Student: What surface does this minibinder cover on its target, a VOC family protein from Micropruina sp.?

Tutor: A patch of loops and adjoining helix and strand segments, mixing glycines, hydrophobic side chains and acidic groups. Every structure and binding outcome here is computed rather than measured.

Student: The target sequence is: MQLHHVQVIMPTGGDDGARAFWRDAVGLTEVTPPPELAGRPVRWFRAFDSSGAITLEVHVLADEQFVPARMAHPAILVDSVATLETLGERIASAGFELSWAQRTSFAGYQRFHCWDAFGNRVEVMTPTQ

The starting binder is: RNAYRIYAKDKDGNTKRVFAVFSKEKGEYIFYIRDGRRVKPVRVKMPPADKETLKKTAEKLLQ

Backbone model:
């Protein structure tokens, strides 16, 4: 089994906030959803490897009743501590909340937690060789 | 830098967390304001601005 995608929720009118986080800070590419999903209030973001294969897909769906989850979050793997640090600096410099408080509390990994404009929690992590 | 996390006071003097994002396509800021556990977008037509200007704008919106 493999994870195909994760869905994150935003308020109605959240599109620019979702782009500021996923596209501009995290560095994902925004893509157009399939035609059968056209008109749904959703934004799709992808990461690719050097061969062009999809390595991460995030759907950000607008909901008028959105409330951020207390604890539920995706965790994203990156390939090195250097990438983790560069990404963490970029996210924090963009103005998003970010915490290194749990950097080493998961054996075999380094990680940070961050929050988008809406209070959605996201974890980013890398194995420590 | 397209996004700012702002702490601004409402009419009762309580500090609220507001997130401001500039949309180049629309020439406006979107302020994401927490209202209890919900988040409300508020659009303000204005050019790119510094954090102090955005804080003043957020304080007006929280009145």
């Amino acid at each position: 089994m493999q994870l195909h995608h994760v869905q994150v929720i935003m308020p109605t009118g959240g599109d620019d906030g979702a782009r500021a986080f996923w596209r501009d800070a995290v560095g994902l590419t925004e893509v157009t959803p399939p035609p059968e999903l056209a008109g749904r209030p959703v934004r799709w973001f992808r990461a690719f490897d050097s061969s062009g294969a999809i390595t991460l897909e995030v759907h950000v769906l607008a909901d008028e009743q959105f409330v951020p989850a207390r604890m539920a979050h995706p965790a994203i793997l990156v390939d090195s501590v250097a990438t983790l640090e560069t990404l963490g600096e970029r996210i924090a410099s963009a103005g998003f909340e970010l915490s290194w408080a749990q950097r080493t509390s998961f054996a075999g990994y380094q990680r940070f937690h961050c929050w988008d404009a809406f209070g959605n929690r996201v974890e980013v992590m890398t194995p420590t060789q | 830098r397209n996004a700012y996390r702002i702490y601004a006071k409402d009419k009762d003097g309580n500090t609220k967390r507001v997130f401001a994002v500039f949309s180049k396509e629309k020439g406006e800021y979107i302020f994401y304001i927490r209202d209890g556990r919900r988040v409300k977008p508020v659009r303000v037509k204005m050019p790119p601005a510094d954090k102090e200007t955005l804080k003043k704008t957020a304080e007006k919106l929280l009145q």

Binder Arg38, in strand 4, rests against target Gln65. True or false: R38N is predicted to favor binding.

Tutor: False; it strongly disfavors predicted binding relative to the template, our best design so far. The mutant cannot be placed reliably, perhaps because asparagine is too short to preserve that packing.

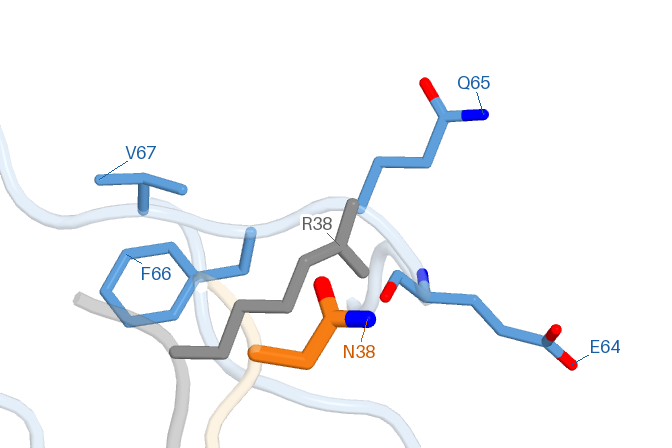
R38N near target Glu64 to Val67, with the old side chain gray, the new orange and target residues blue. These views use one predicted model apiece and draw its polar contacts as dashes; a bond that most other predictions lack is treated as absent in the text.

Student: Binder Arg43, in strand 4, grazes target Gly13 and Asp16. What's the binding outcome of R43K?

Tutor: No meaningful predicted shift, so the template stays. Lysine makes no lasting contact, suggesting those glancing touches matter little.

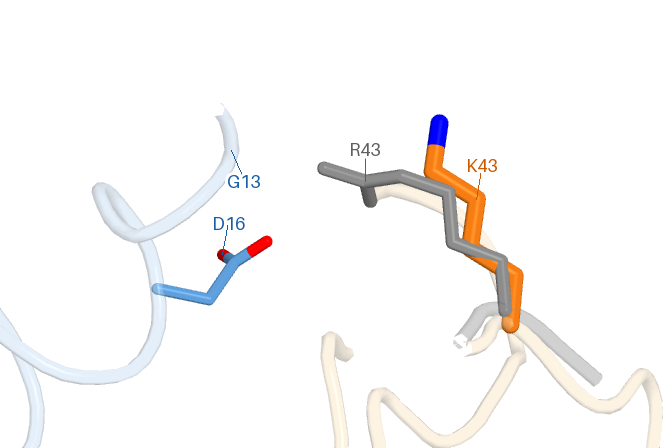
R43K beside target Gly13 and Asp16.

Student: Binder Arg5, in strand 1, hydrogen-bonds to target Phe96's backbone and lies against Glu97. Does R5M improve complementarity?

Tutor: No, predicted binding worsens, with no dependable placement. Methionine's side chain cannot donate that hydrogen bond, a plausible cause.

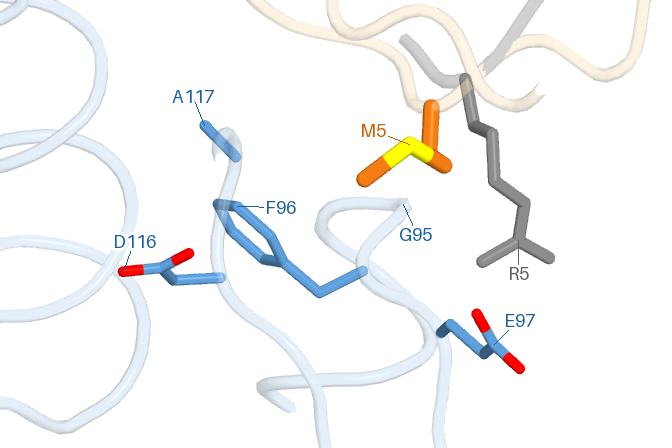
R5M near target Gly95, Phe96 and Glu97.

Student: Binder Arg34, in strand 3, brushes target Phe118 and Gly119. Does R34Q gain or lose affinity?

Tutor: It loses predicted affinity heavily, and the binder's position becomes uncertain. Such faint contacts don't explain the loss.

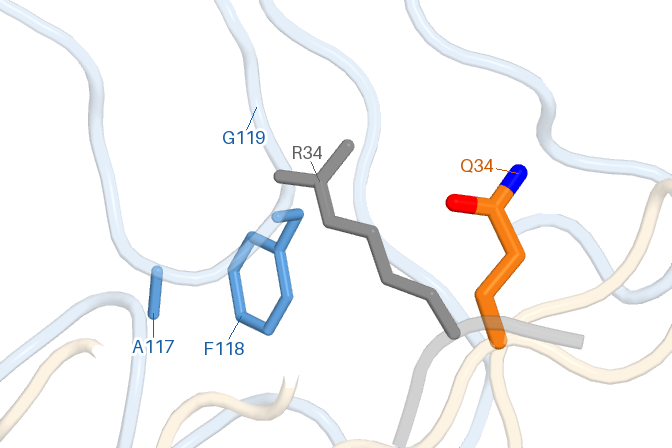
R34Q near target Ala117, Phe118 and Gly119.

Student: Binder Tyr32, in strand 3, hydrogen-bonds to the target backbone at Gly13 and Gly17 and nestles against Gly14, Gly17 and Phe118. True or false: Y32Q would favor binding.

Tutor: False; modelled binding is far worse. No convincing arrangement emerges, probably because glutamine lacks the flat ring that fits against exposed glycine backbone.

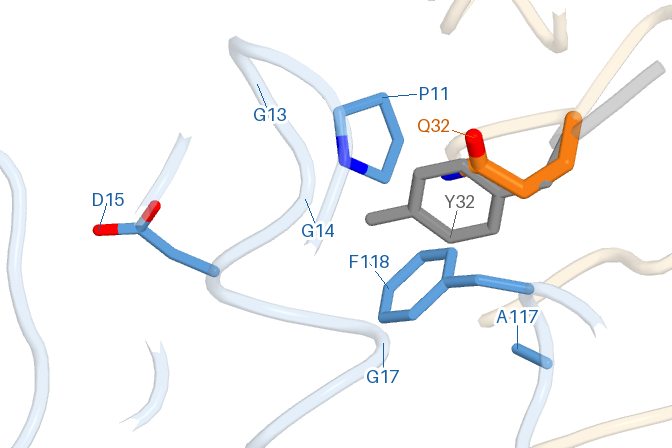
Y32Q, laid onto the earlier pose, near target Gly13, Gly14, Gly17 and Phe118.

Student: Binder Glu59, in the helix, has no stable target contact. What comes of E59D?

Tutor: A predicted improvement, and E59D joins the template. Aspartate has no stable contact either, so the interface offers no explanation.

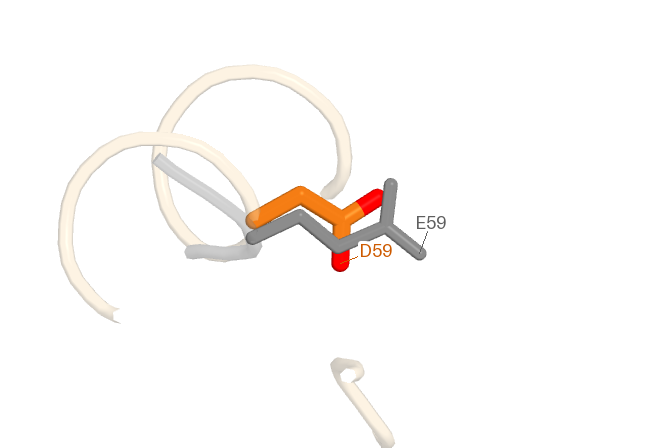
E59D, with no target residue close enough to draw.

Student: Binder Val21, in strand 2, touches target Asp16 and Ala20. Does V21L improve the fit?

Tutor: No, predicted binding worsens. Leucine keeps both contacts, but its bulk may shift the binder. Among other changes, binder Arg1 and Ser23 lose hydrogen bonds, although binder Arg43 gains a salt bridge to target Asp16.

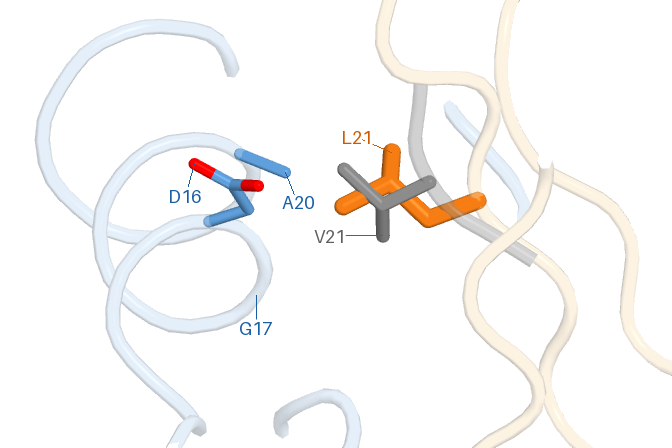
V21L beside target Asp16, Gly17 and Ala20.

Student: Y32R replaces the binder's ring against the target glycines and Phe118. Explain whether it gains or loses affinity.

Tutor: It loses a great deal of predicted affinity and has no reliable placement. Arginine offers length and hydrogen-bond donors, but apparently the site needs tyrosine's shape.

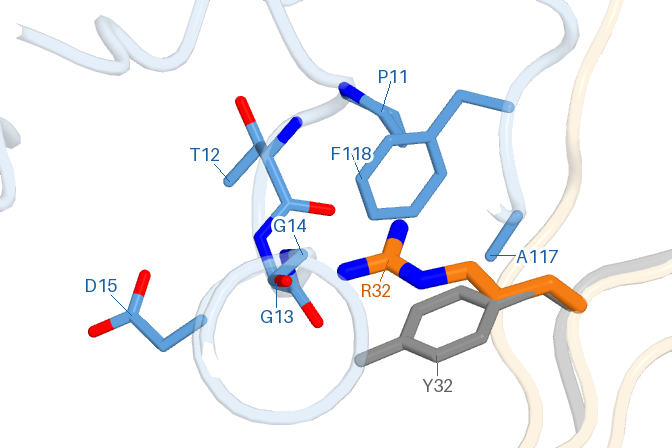
Y32R, laid onto the earlier pose, near target Gly13, Gly14 and Phe118.

Student: In this template, binder loop residue Arg37 touches target Val67 and hydrogen-bonds to Pro68's backbone. True or false: R37M would favor binding.

Tutor: False; it is expected to disfavor binding. Methionine retains the Val67 contact but drops the hydrogen bond, which may be the cost.

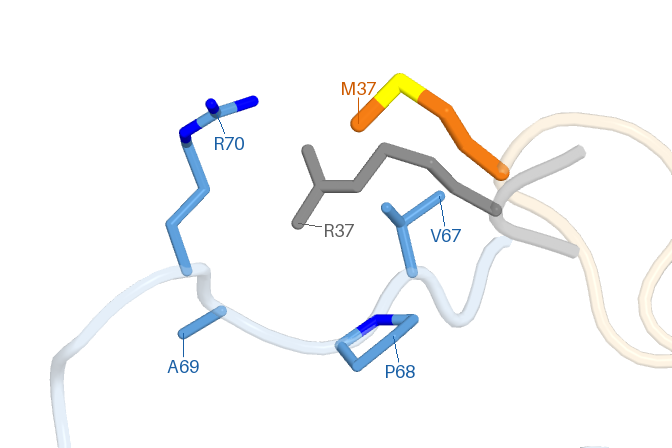
R37M near target Val67, Pro68 and Arg70.

Student: Binder Arg5 now bonds to the backbone of both target Gly95 and Phe96. What's the outcome of R5T?

Tutor: A reduction in predicted binding. Threonine hydrogen-bonds to Gly95 but seems too short to reach target Phe96 and Glu97. Binder Phe19, Val21 and Ser23 also lose contacts.

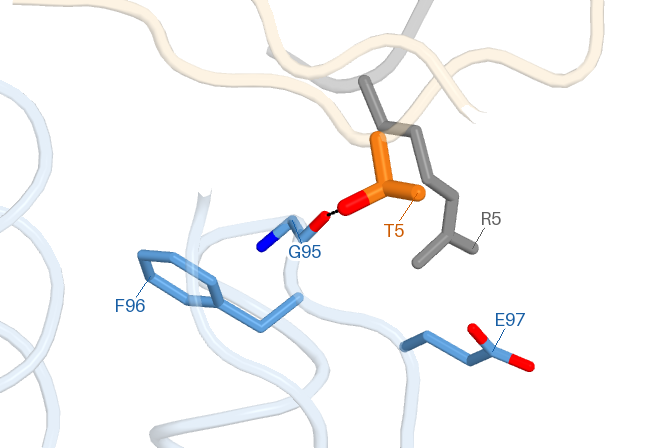
R5T beside target Gly95, Phe96 and Glu97.

Student: Binder Arg17, in strand 2, forms a salt bridge with target Glu97. Does R17E improve complementarity?

Tutor: No, computed binding worsens. Glutamate holds no target contact, likely because like charges repel. New salt bridges from binder Arg5 and Arg43 don't make up the difference.

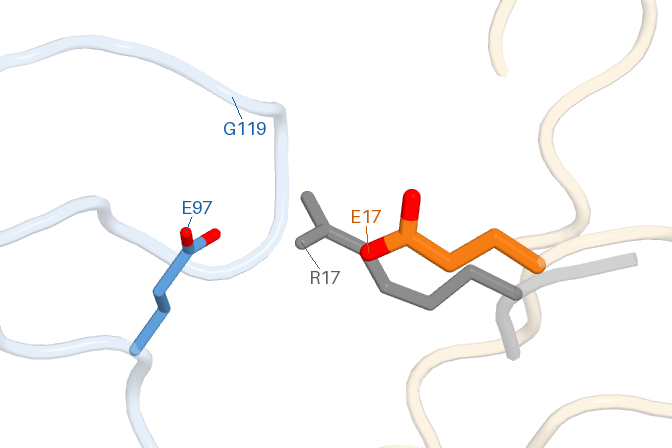
R17E near target Glu97 and Gly119.

Student: Binder Pro41, in strand 4, skims target Thr12 and Gly13. Does P41V gain or lose affinity?

Tutor: It gains greatly in predicted affinity and joins E59D in the template. Valine settles against target Pro11 and binder Arg34 against target Phe118, while binder Ser23, Glu25 and Lys26 no longer engage target Asp16. Valine probably helps through hydrophobic packing and by suiting a strand better than proline.

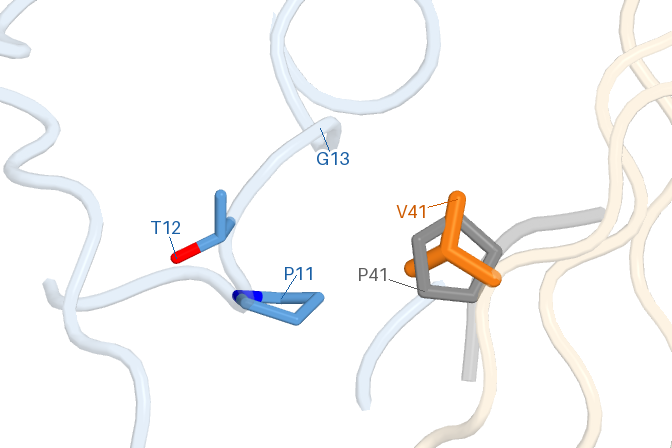
P41V beside target Pro11, Thr12 and Gly13.

Student: Binder Arg5 here bonds to target Gly95's backbone and lies along Gly95 and Glu97. True or false: R5K would favor binding.

Tutor: False; predicted binding weakens. Lysine only grazes those residues. With methionine and threonine also losing, arginine's reach and branched hydrogen-bonding tip seem to matter beyond charge alone.

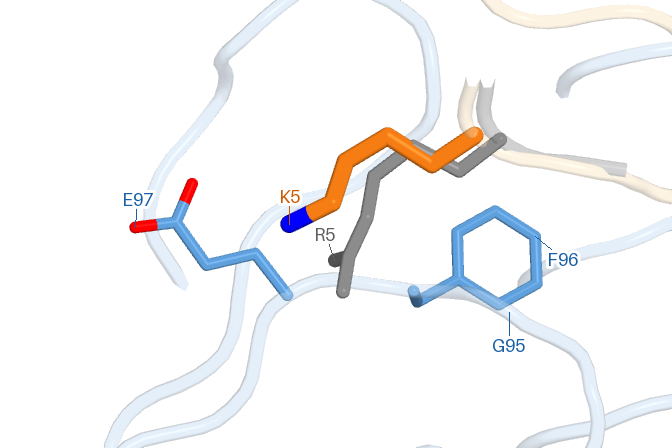
R5K near target Gly95, Phe96 and Glu97.

Student: Binder Arg37 still contacts target Val67 and Pro68's backbone. What's the outcome of R37I?

Tutor: A predicted reduction. Like methionine, isoleucine keeps only Val67, suggesting hydrophobic contact alone is insufficient. Binder Arg34 also loses its packing against target Phe118.

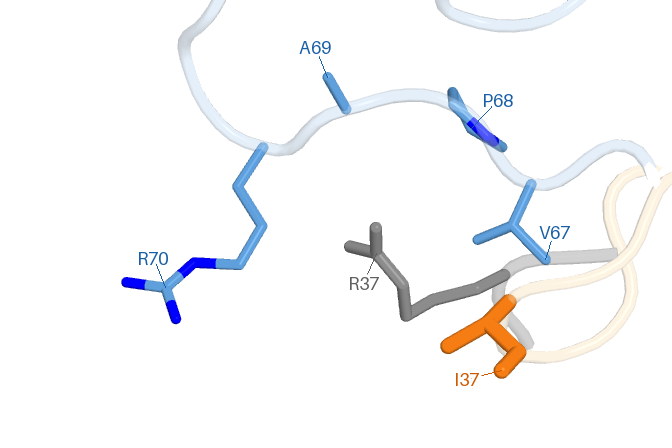
R37I beside target Val67, Pro68 and Arg70.

Student: Binder Val41 sits against target Pro11. Does V41Y improve complementarity?

Tutor: No, modelled binding worsens sharply. Tyrosine meets target Thr12 and Gly13 instead, and binder Glu25 comes near the like-charged target Asp16. The ring is probably too large for valine's niche.

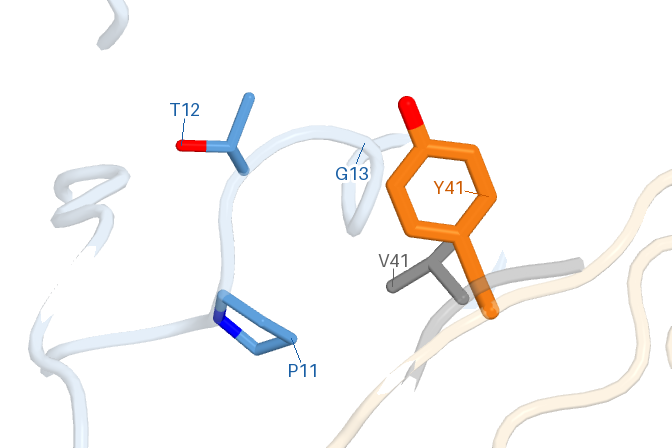
V41Y near target Pro11, Thr12 and Gly13.

Student: Binder Arg1, in the terminal loop, hydrogen-bonds to target Ser93's backbone. Explain whether R1L gains or loses affinity.

Tutor: It loses predicted affinity. Leucine finds no steady partner, presumably because its side chain cannot hydrogen-bond.

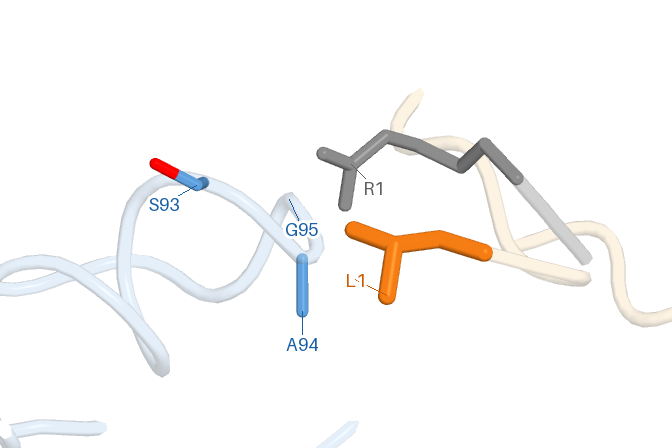
R1L near target Ser93, Ala94 and Gly95.

Student: Binder Ala3, in strand 1, just reaches target Ala94. True or false: A3S would favor binding.

Tutor: True, as predicted, and A3S enters the template. Serine hydrogen-bonds to Ala94's backbone, and binder Arg5 regains its bond to target Phe96, though binder Val21 leaves target Ala20. The added hydroxyl likely helps anchor this strand.

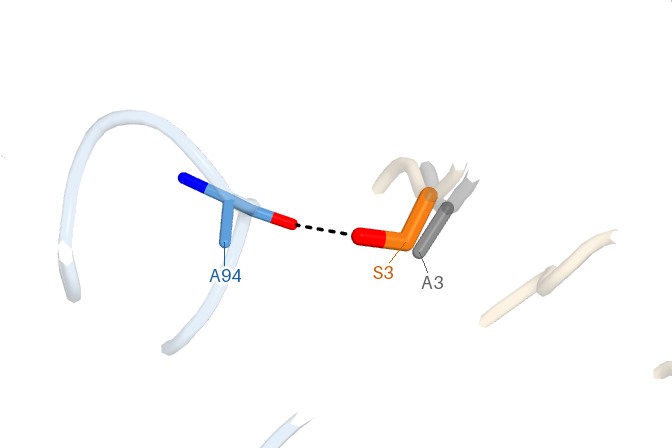
A3S beside target Ala94.

Student: Binder Tyr32 still spans the target glycines and Phe118. What's the outcome of Y32T?

Tutor: A large predicted reduction. Threonine touches target Ala117 and Phe118 but loses the glycine packing and backbone bonds, probably for lack of reach. A restored salt bridge between binder Lys26 and target Asp16 doesn't compensate.

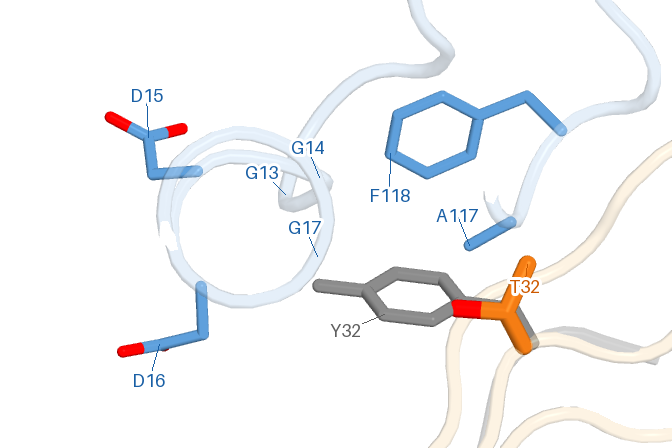
Y32T near target Gly13, Gly17, Ala117 and Phe118.

Student: Which design is best overall?

Tutor: The one carrying E59D, P41V and A3S, predicted to bind far better than the start: RNSYRIYAKDKDGNTKRVFAVFSKEKGEYIFYIRDGRRVKVVRVKMPPADKETLKKTADKLLQ

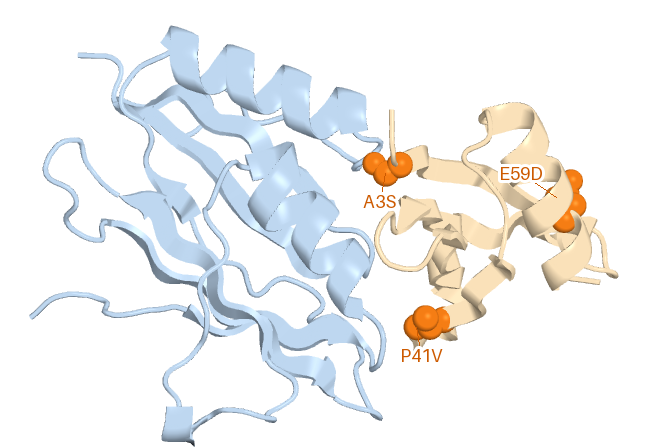
The final complex, with the target pale blue, the binder pale orange and the changed side chains as orange spheres.

Student: What does this target want from a binder?

Tutor: The predictions favor tyrosine at binder position 32, lying against the target glycines and bonding to their backbone. They favor compact, hydrophobic valine at 41, against target Pro11. Binder Phe19 and Val39 supply further packing, though neither is tested by mutation.

Along the target's Ser93 to Glu97 stretch, they favor hydrogen-bond donors, namely binder Arg1, Ser3 and Arg5, plus a positive Arg17 facing Glu97. They also favor keeping binder Arg34, Arg37 and Arg38 and using Asp59, although the reasons are less clear.

They argue against replacing the binder's Tyr32, adding bulk at 21 or 41, putting an acid at 17, or trading the arginines at 1, 5 and 37 for hydrophobic side chains.